The target was a sugar hydrolase, with this sequence: MLAAGLPPTAASGTPHPTSPQEGTVSAADLLAEVTSCSQISNGRYRTDADSPAIIPVCGKNGAVFWKADMDIDCDGQRTAKCNENTDPWYQDDTAFHQSDGKPLRSDTLPYVVVPSVSGTWDYTAAGIRGGGVVAVVHNNQVQYAVVGDTGPAKIIGEASYATAEALGIDPDPATGGAESGVTYILFRNSRASPIESHDAAVSLGDRLAREFIRNN

Its binding site combined an acidic patch (Asp71, Asp73, Asp75, Asp149, Glu158) with loops carrying Asp48 to Ser51, Pro88 and Trp89, Thr150 to Ile155, and Asp172 to Glu179. All structures and outcomes here were computed predictions, and none came from an assay.

The starting design was a 90-residue, three-helix minibinder: QDEEDLFKDMLNLLEEFLKYKKKFKLKQDDDDDDDDDDAYFEDDDPDGERDLYKYFKHKFKKYLNKHGGKNDEFKKKFKEMLQMMIKLFR

Co-folded model of the target and the binder:
């Protein structure tokens, strides 16, 4: 018995630039909880070295967040995508390491960069640590990641090659990234274990995102 | 012409990078006690070699965004010049 008229598979015109969403929480639901800022940083961050310092770190129940650009981190283990020949700025280390002691793999592991501790903000005091879970929201898409690296004390808005690629952002470390429109939600006191397991970050992140929405 | 202007602009940025890199080398050596000016760092200055590389990554990225962030040919020339310049000083 053939069921005539069952819906066909979607045609070839599907939206090309977006990857499938991770987890069960929509970008819209997350963004609705982070429309205003209760600033917790003592001052504001720059998106680039000479840009105005306009980006505060904001507090919420169970999380901190900021809205910024995304520059591409291709540091860590040397790979085909991330090495001295593909990234003029390549460094062979990350601030947080895998369970086997090696640096992270920026081309396969979604991770975000937090600014180094300074008078502006001490991320450790907010319950953020290596392996802490992050929801990265861009273009109506949610990508989970871990806190994997640190960066300059006055600059914010940086994530791994893998994070950018998954969000449909050009991951080239020299020329890629997004100039704005990226929301980073970091869940306090969270830790994906092991840090190199993206599946662990997605599983924990999805639960924490649901709790975040419920409690705000 | 446009390549020549890009090259000159990037050389100016590179000179600033090299100034900071020289500062970090002098800090590491400890042998130069008589030159107080070489030890001075501002609060905004990068705190180590990884920070230096990330700091100037952001400065060159700002240049790219200001002068041709949507132009693929400009981006390609920019990256080729940047890779050449940085390799000379690694």
């Amino acid at each position: 018995m053939l069921a005539a008229g069952l819906p066909p598979t979607a045609a070839s015109g599907t939206p090309h630039p977006t990857s499938p969403q991770e987890g069960t929480v929509s970008a819209a639901d997350l963004l609705a909880e982070v429309t205003s800022c209760s600033q917790i940083s003592n001052g504001r961050y720059r998106t680039d070295a000479d840009s105005p310092a306009i980006i505060p770190v904001c507090g919420k129940n169970g999380a901190v967040f900021w809205k910024a650009d995304m520059d591409i981190d291709c540091d860590g283990q040397r790979t085909a995508k991330c090495n001295e020949n593909t990234d003029p700025w390549y460094q062979d280390d990350t601030a947080f390491h895998q369970s086997d002691g090696k640096p992270l793999r920026s081309d396969t592991l979604p991770y975000v960069v937090v600014p180094s501790v300074s008078g502006t903000w001490d991320y450790t005091a907010a319950g953020i640590r290596g392996g802490g879970v992050v929801a990265v929201v861009h273009n109506n898409q949610v990508q989970y990641a871990v806190v994997g690296d640190t960066g300059p004390a006055k600059i914010i808005g940086e994530a791994s090659y893998a994070t950018a690629e998954a969000l449909g952002i050009d991951p080239d470390p020299a020329t890629g990234g997004a100039e704005s429109g990226v929301t980073y939600i970091l869940f306090r006191n969270s830790r994906a274990s092991p840090i190199e397991s993206h599946d662990a970050a997605v599983s924990l992140g999805d639960r924490l995102a649901r709790e975040f929405i419920r409690n705000n | 012409q446009d390549e020549e202007d890009l090259f000159k602009d990037m050389l100016n940025l590179l000179e600033e990078f090299l100034k900071y890199k020289k500062k970090f080398k002098l800090k590491q050596d400890d042998d130069d006690d008589d030159d107080d000016d070489d030890a001075y760092f501002e609060d905004d200055d990068p705190d180590g070699e990884r920070d230096l590389y990330k700091y100037f990554k952001h400065k060159f990225k700002k240049y790219l965004n200001k002068h041709g962030g949507k132009n693929d040919e400009f981006k390609k020339k920019f990256k080729e010049m940047l890779q050449m310049m940085i390799k000379l000083f690694r």

Each mutant changed the working design, meaning the best binder up to that point.

## Mutant 1

K57M and K79R changed two binder lysines. Lys57 in helix 2 had contacted the target's Glu158, Trp89 and Ile72 backbone, and Lys79 in helix 3 its Asp172, Ala174 and Thr86 backbone. Predicted binding was much weaker, with no reliable pose, so the starting design stayed. Methionine cannot form lysine's salt bridges, which may have mattered, though arginine's bulk could also have contributed.

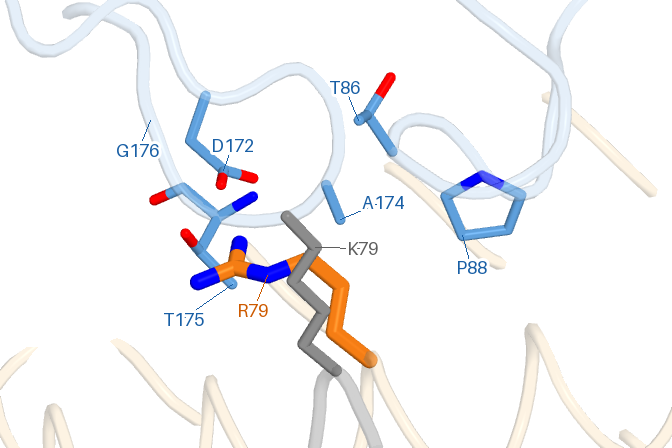
K79R overlaid on the earlier pose near target Thr86 and Asp172, with the old side chain gray, the new one orange and target residues blue. These views use one predicted model apiece and draw its polar contacts as dashes; some don't hold up in repeat predictions, and the text doesn't count them.

## Mutant 2

K54Q, K57G, H58P and L64S all fell in helix 2. Lys54 had paired with the target's Asp73, Asp75, Asp149 and Glu158, and Lys57 with Glu158. His58 had hydrogen-bonded to target Asp48 and Asp71, and Leu64 had touched Thr175. The combination was predicted to weaken binding severely and was dropped. No dependable pose emerged, plausibly because positive charge was lost while glycine and proline destabilized the helix.

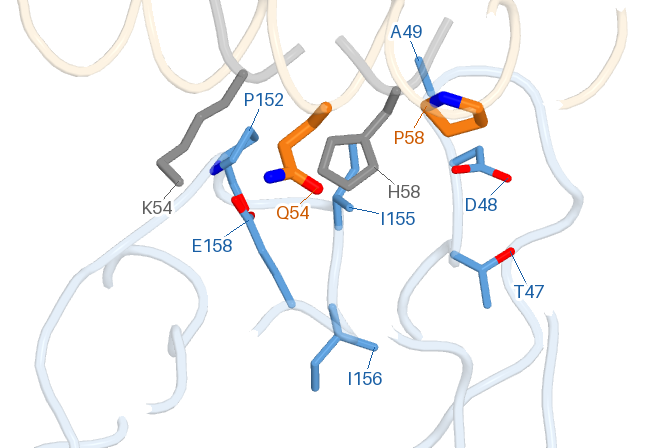
K54Q and H58P overlaid on the earlier pose near target Asp48, Ile155 and Glu158.

## Mutant 3

D43E, K59L, K61L and Q83E came together. Binder Asp43 had grazed target Lys154, Lys59 and Lys61 had paired with target Asp50 and Asp71 respectively, and Gln83 had bonded to the target's Asn85 backbone. Predicted binding weakened sharply, leaving the pose uncertain and the working design unchanged. Removing two lysines and adding an acid probably suited this acidic surface poorly.

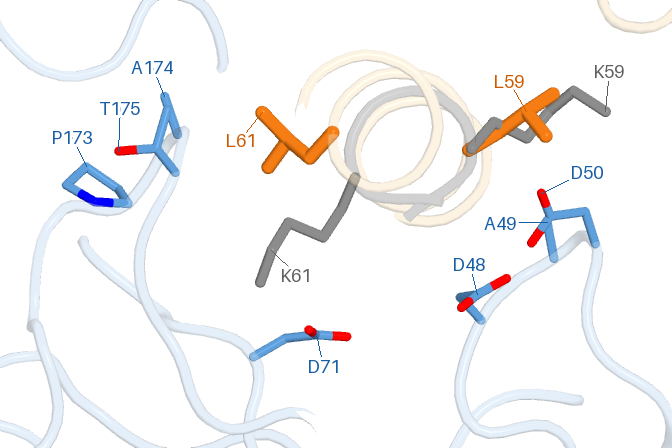
K61L and K59L near target Asp50 and Asp71.

## Mutant 4

F60I and K61R altered helix 2 neighbors. Phe60 had rested on the target's Trp89, while Lys61 had bound its Asp71 and Gly176 backbone. Predicted binding was far weaker, and the pair was discarded without a trustworthy pose. Charge was conserved, so the lost aromatic ring or arginine's different shape may have been responsible.

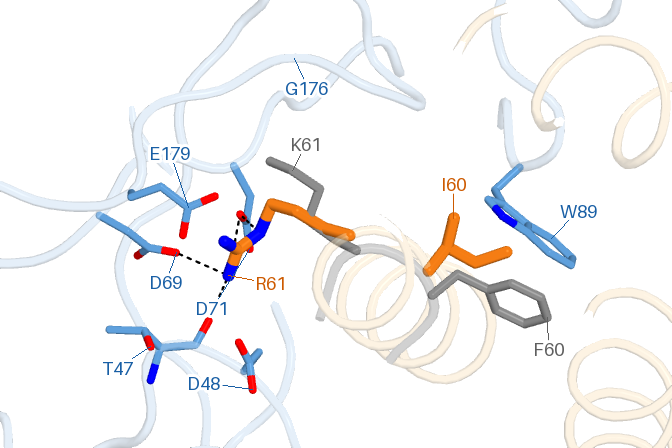
K61R and F60I near target Asp71, Trp89 and Gly176.

## Mutant 5

The changes were D44H, Y53T, N65H and R90N. Binder Asp44 had touched target Lys154, Tyr53 had lain against Trp89 and Gln91, Asn65 had met Glu179, and Arg90 had bonded to the target backbone at Pro88 and Tyr90. The set was predicted to weaken binding and was not kept. His44 touched target Pro152 instead, Thr53 and His65 kept the old partners, and Asn90 had none. Those lost backbone bonds, or binder Lys54 releasing target Asp75, could have explained the decline.

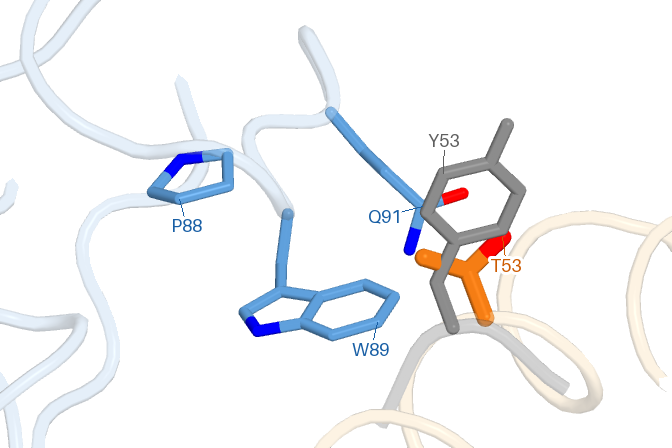
Y53T beside target Pro88, Trp89 and Gln91.

## Mutant 6

F56W, N65H, F78T and K79L spanned helices 2 and 3. Phe56 had contacted target Trp89, Asn65 had touched Glu179, Phe78 had brushed Ala174 and Thr175, and Lys79 had bound Asp172 and Thr86. Much weaker predicted binding ruled this mutant out. Trp56 still reached target Trp89 and His65 bonded to Glu179, but Thr78 lost contact and Leu79 retained only Ala174. Lost salt bridges from position 79, and from binder Lys54 to target Asp75, may have outweighed the gain.

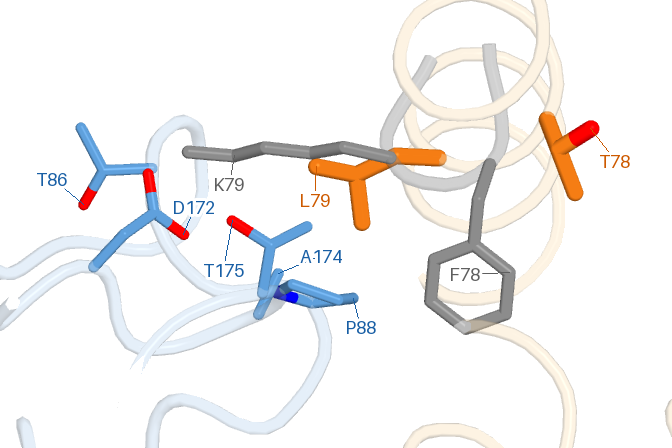
K79L and F78T near target Thr86, Asp172 and Ala174.

## Mutant 7

F56L and K59Y replaced the binder's Phe56, against target Trp89, and Lys59, which had touched target Ala49 and paired with Asp50. Predicted binding was again far weaker, and neither was retained. Both new residues reached the same partners, but tyrosine formed no salt bridge, and binder Lys54 released target Asp75. Proximity alone apparently could not replace charge pairing or an aromatic face.

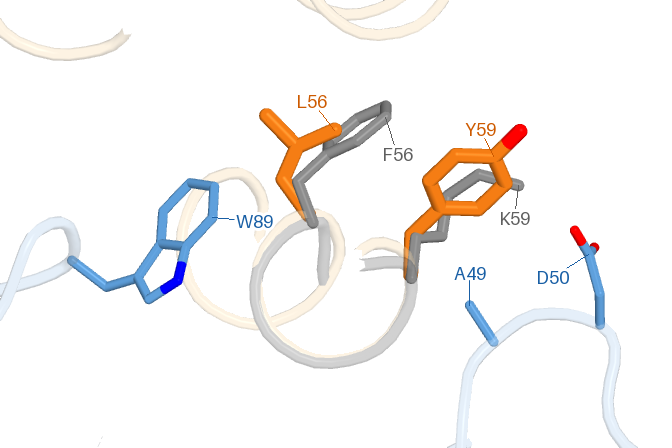
K59Y and F56L beside target Ala49, Asp50 and Trp89.

## Mutant 8

R50H and R90W removed two binder arginines. Arg50 in helix 2 had formed salt bridges with the target's Asp75 and Asp149, and Arg90 had bonded to its Pro88 and Tyr90 backbone. The pair was predicted to weaken binding greatly, gave no settled pose and was dropped. Histidine, shorter and mostly neutral, probably could not serve both aspartates.

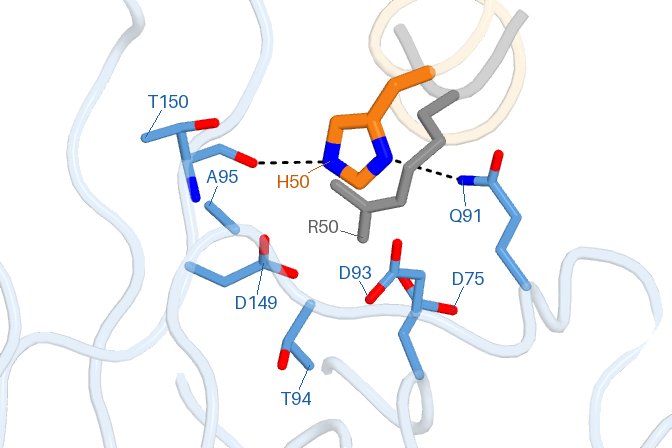
R50H near target Asp75, Asp93 and Asp149.

## Mutant 9

F17L accompanied R50H here. Phe17 in helix 1 had leaned on target Trp89, while Arg50 had bridged target Asp75 and Asp149. Predicted binding was much weaker, with no credible pose, so the working design stood. This added suspicion to R50H, although it was never tested alone.

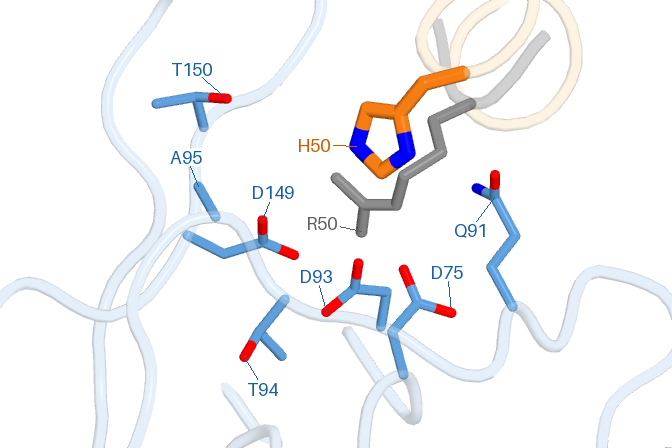
R50H with target Asp75, Gln91 and Asp149.

## Mutant 10

F17L, D51N, K57T and F78M touched every helix. Phe17 and Lys57 had shared target Trp89, with Lys57 also binding Ile72 and Glu158. Asp51 had skimmed target Gly151 and Pro152, and Phe78 Ala174 and Thr175. A large weakening of predicted binding excluded the set. The pose was unresolved, but short, uncharged threonine seemed unlikely to match lysine's reach.

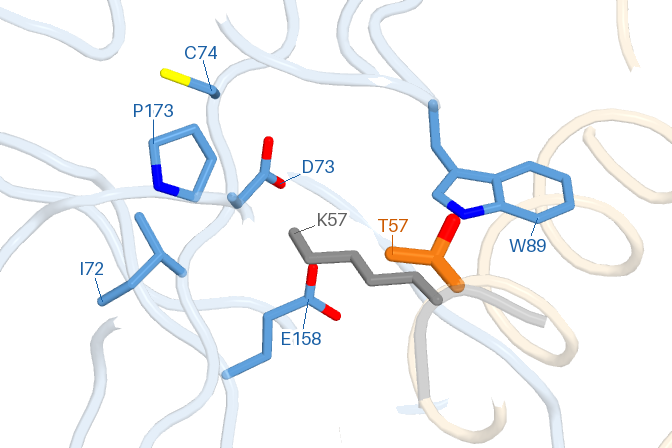
K57T near target Ile72, Trp89 and Glu158.

## Mutant 11

F17L, F56Y, K57R and R90A changed three binder residues that had lined target Trp89, plus Arg90, which had bonded to the backbone on either side of it. Predicted binding was far weaker, and the mutant was set aside with no convincing pose. Position 57 stayed positive, so disturbed packing around the tryptophan was one possible cause.

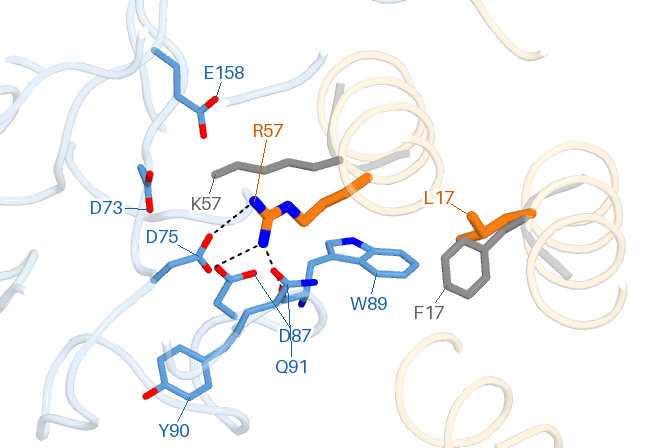
K57R and F17L near target Asp87, Trp89 and Glu158.

## Mutant 12

D44T and H58L replaced binder Asp44, beside target Lys154, and His58, which had hydrogen-bonded to target Asp48 and Asp71. Predicted binding was essentially unchanged, and the starting design remained. Thr44 lost contact, Leu58 sat against target Asp48, Asp71 and Ile155, and binder Lys57 switched from target Glu158 to Asp87. The histidine's hydrogen bonds therefore seemed dispensable.

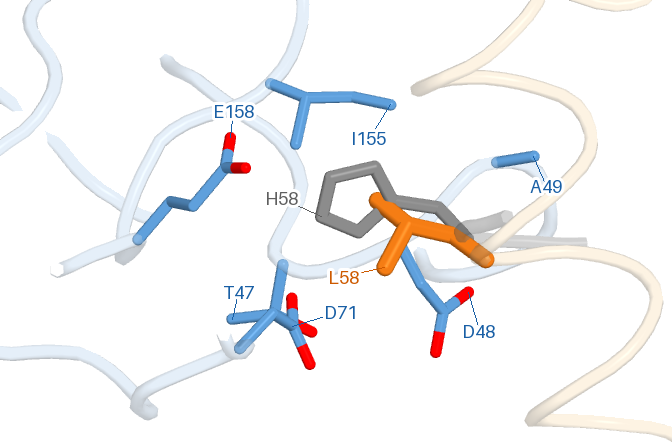
H58L among target Asp48, Asp71 and Ile155.

## Mutant 13

Y40L and D51H changed a loop tyrosine with no lasting target contact and a helix 2 aspartate that had grazed target Gly151 and Pro152. Predicted binding was stronger, and this became the working design. Leu40 made no steady contact, but His51 hydrogen-bonded to the side chain and backbone of target Thr150 and packed against Gly151 and Pro152. Binder Tyr55 also gained target Pro152 and Ile155. These contacts, plus one less acid near an acidic site, made D51H the likelier contributor, though it was not isolated.

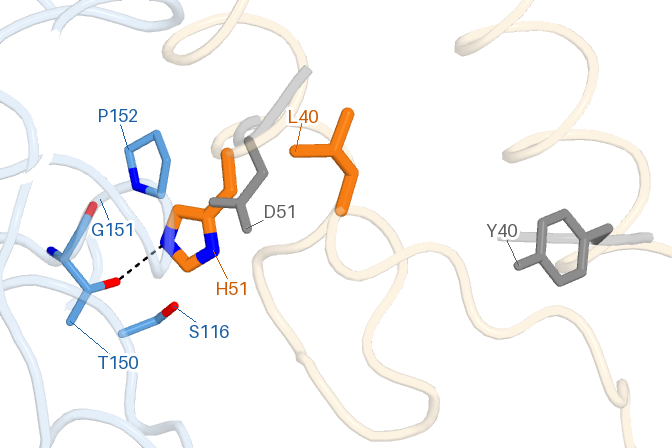
D51H and Y40L near target Thr150, Gly151 and Pro152.

## Mutant 14

H51N, K54L, L82M and Q83I followed. His51 had held target Thr150, and Lys54 the acidic patch. Leu82 had covered target Pro88 and Trp89, and Gln83 had bonded to Asn85. The set was predicted to weaken binding drastically and was rejected. Met82 and Ile83 still touched target Pro88, but Asn51 disengaged and Leu54 kept only Pro152. Losing Lys54's salt bridges and the Thr150 bonds was the likely cost.

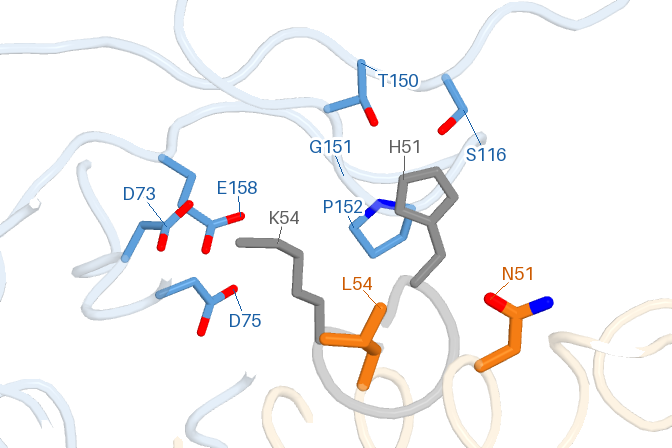
K54L and H51N near target Asp73, Asp75, Thr150 and Glu158.

## Mutant 15

M10L, K62E, M81L and I86L were combined. Neither methionine had steadily contacted the target, while Lys62 had touched its Asp48, and Ile86 its Pro88 and Trp89. Binding was predicted to strengthen, so all four entered the working design. Leu10 and Leu81 stayed off the interface, and Leu86 kept the same partners. Glu62 hydrogen-bonded to target Ser51 and the backbone of Asp50 and Ser51, despite Asp50's like charge. Those bonds may have outweighed the repulsion, but the leucines could also have improved packing.

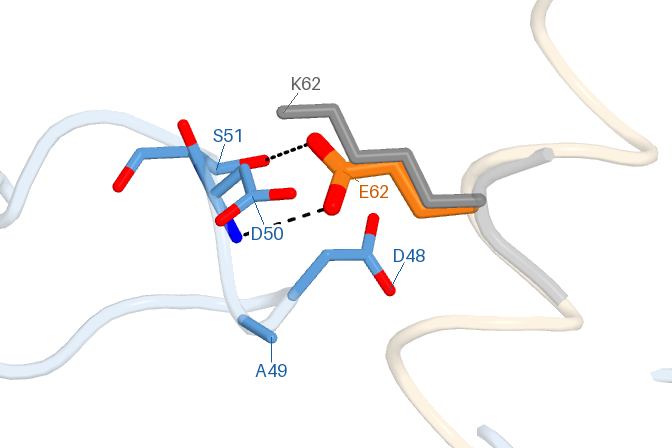
K62E beside target Asp48, Asp50 and Ser51.

## Mutant 16

E49I and Q83I replaced binder Glu49, which had no stable target partner, and Gln83, bonded to the target's Asn85 backbone. Predicted binding held roughly level, and neither was adopted. Ile49 stayed out of contact, while Ile83 lay against target Asn85, Thr86 and Pro88, perhaps compensating for the lost hydrogen bond.

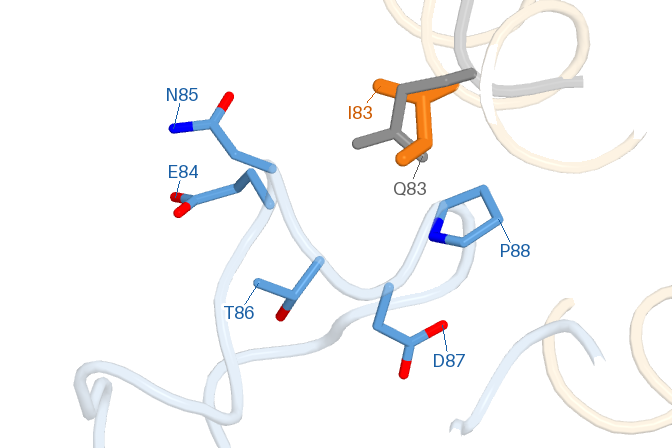
Q83I beside target Asn85, Thr86 and Pro88.

## Mutant 17

A39E and D47Q altered the binder's long loop, where Ala39 had touched target Lys154 and Asp47 had brushed Ala95 and Thr150. With predicted binding about the same, the working design stayed. Glu39 only grazed target Lys154, and Gln47 settled against Ala95, suggesting that these peripheral contacts mattered little.

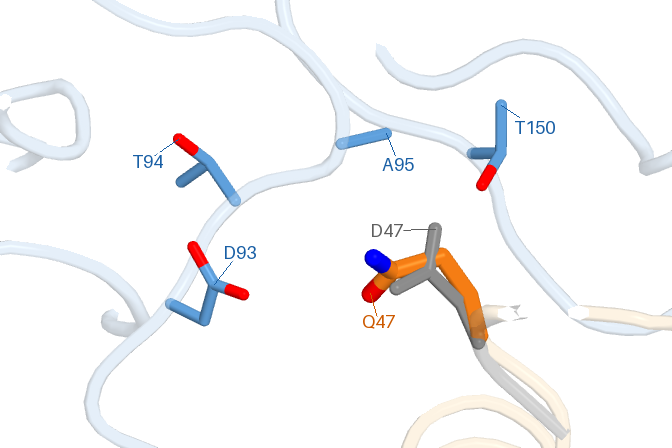
D47Q near target Ala95 and Thr150.

## Mutant 18

R50K and K59G changed binder Arg50, which had bridged target Asp75 and Asp149 and lain along Gln91, Asp93 and Thr94, and Lys59, paired with target Asp50. Predicted binding was much weaker, and both were dropped. Lys50 preserved the salt bridges but packed less extensively. Gly59 lost its salt bridge and may have loosened helix 2, so either change could have been responsible.

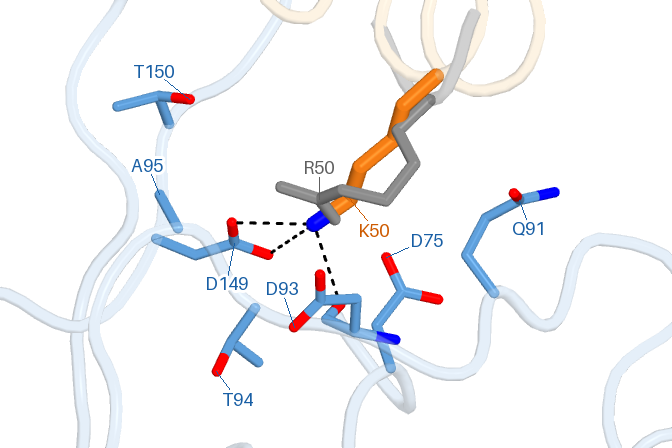
R50K near target Asp75, Asp93, Thr94 and Asp149.

## What the predictions favored

The best design was mutant 15, carrying M10L, Y40L, D51H, K62E, M81L and I86L. Its predicted binding was far stronger than the starting design's, with a confidently modelled interface.

Its sequence was: QDEEDLFKDLLNLLEEFLKYKKKFKLKQDDDDDDDDDDALFEDDDPDGERHLYKYFKHKFKEYLNKHGGKNDEFKKKFKELLQMMLKLFR

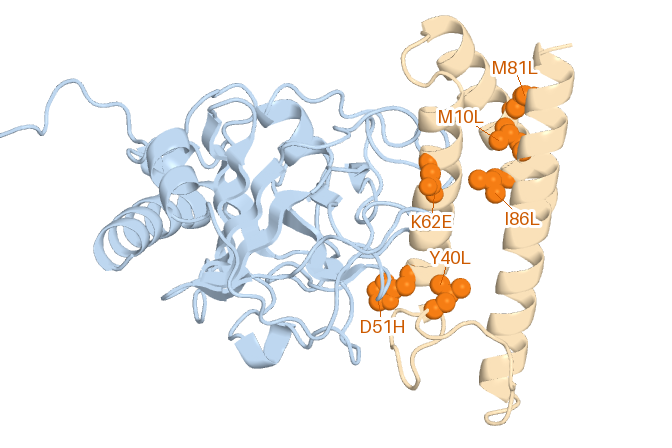
The final complex, with the target pale blue, the binder pale orange and side chains that differ from the start as orange spheres.

The predictions favored long, positive binder side chains facing the target's acids: Arg50 at Asp75 and Asp149, Lys54 amid the acidic patch, Lys57 at Asp87, Lys59 at Asp50, Lys61 at Asp71 and Lys79 at Asp172. They also favored enclosing target Trp89 with aromatics at binder positions 17, 53, 56 and 60 and aliphatic residues at 82 and 86, with Arg90 bonding to the nearby backbone.

Hydrogen bonding from binder His51 to target Thr150, and from binder Glu62 to target Ser51, accompanied the predicted gains. Binder positions 39, 44, 47, 49, 58 and 83 tolerated the changes in mutants 12, 16 and 17. Most assignments rested on combined changes, but the predictions argued against neutralizing the key basic residues, assuming lysine and arginine were interchangeable, shrinking the aromatics around target Trp89, or putting glycine or proline into helix 2.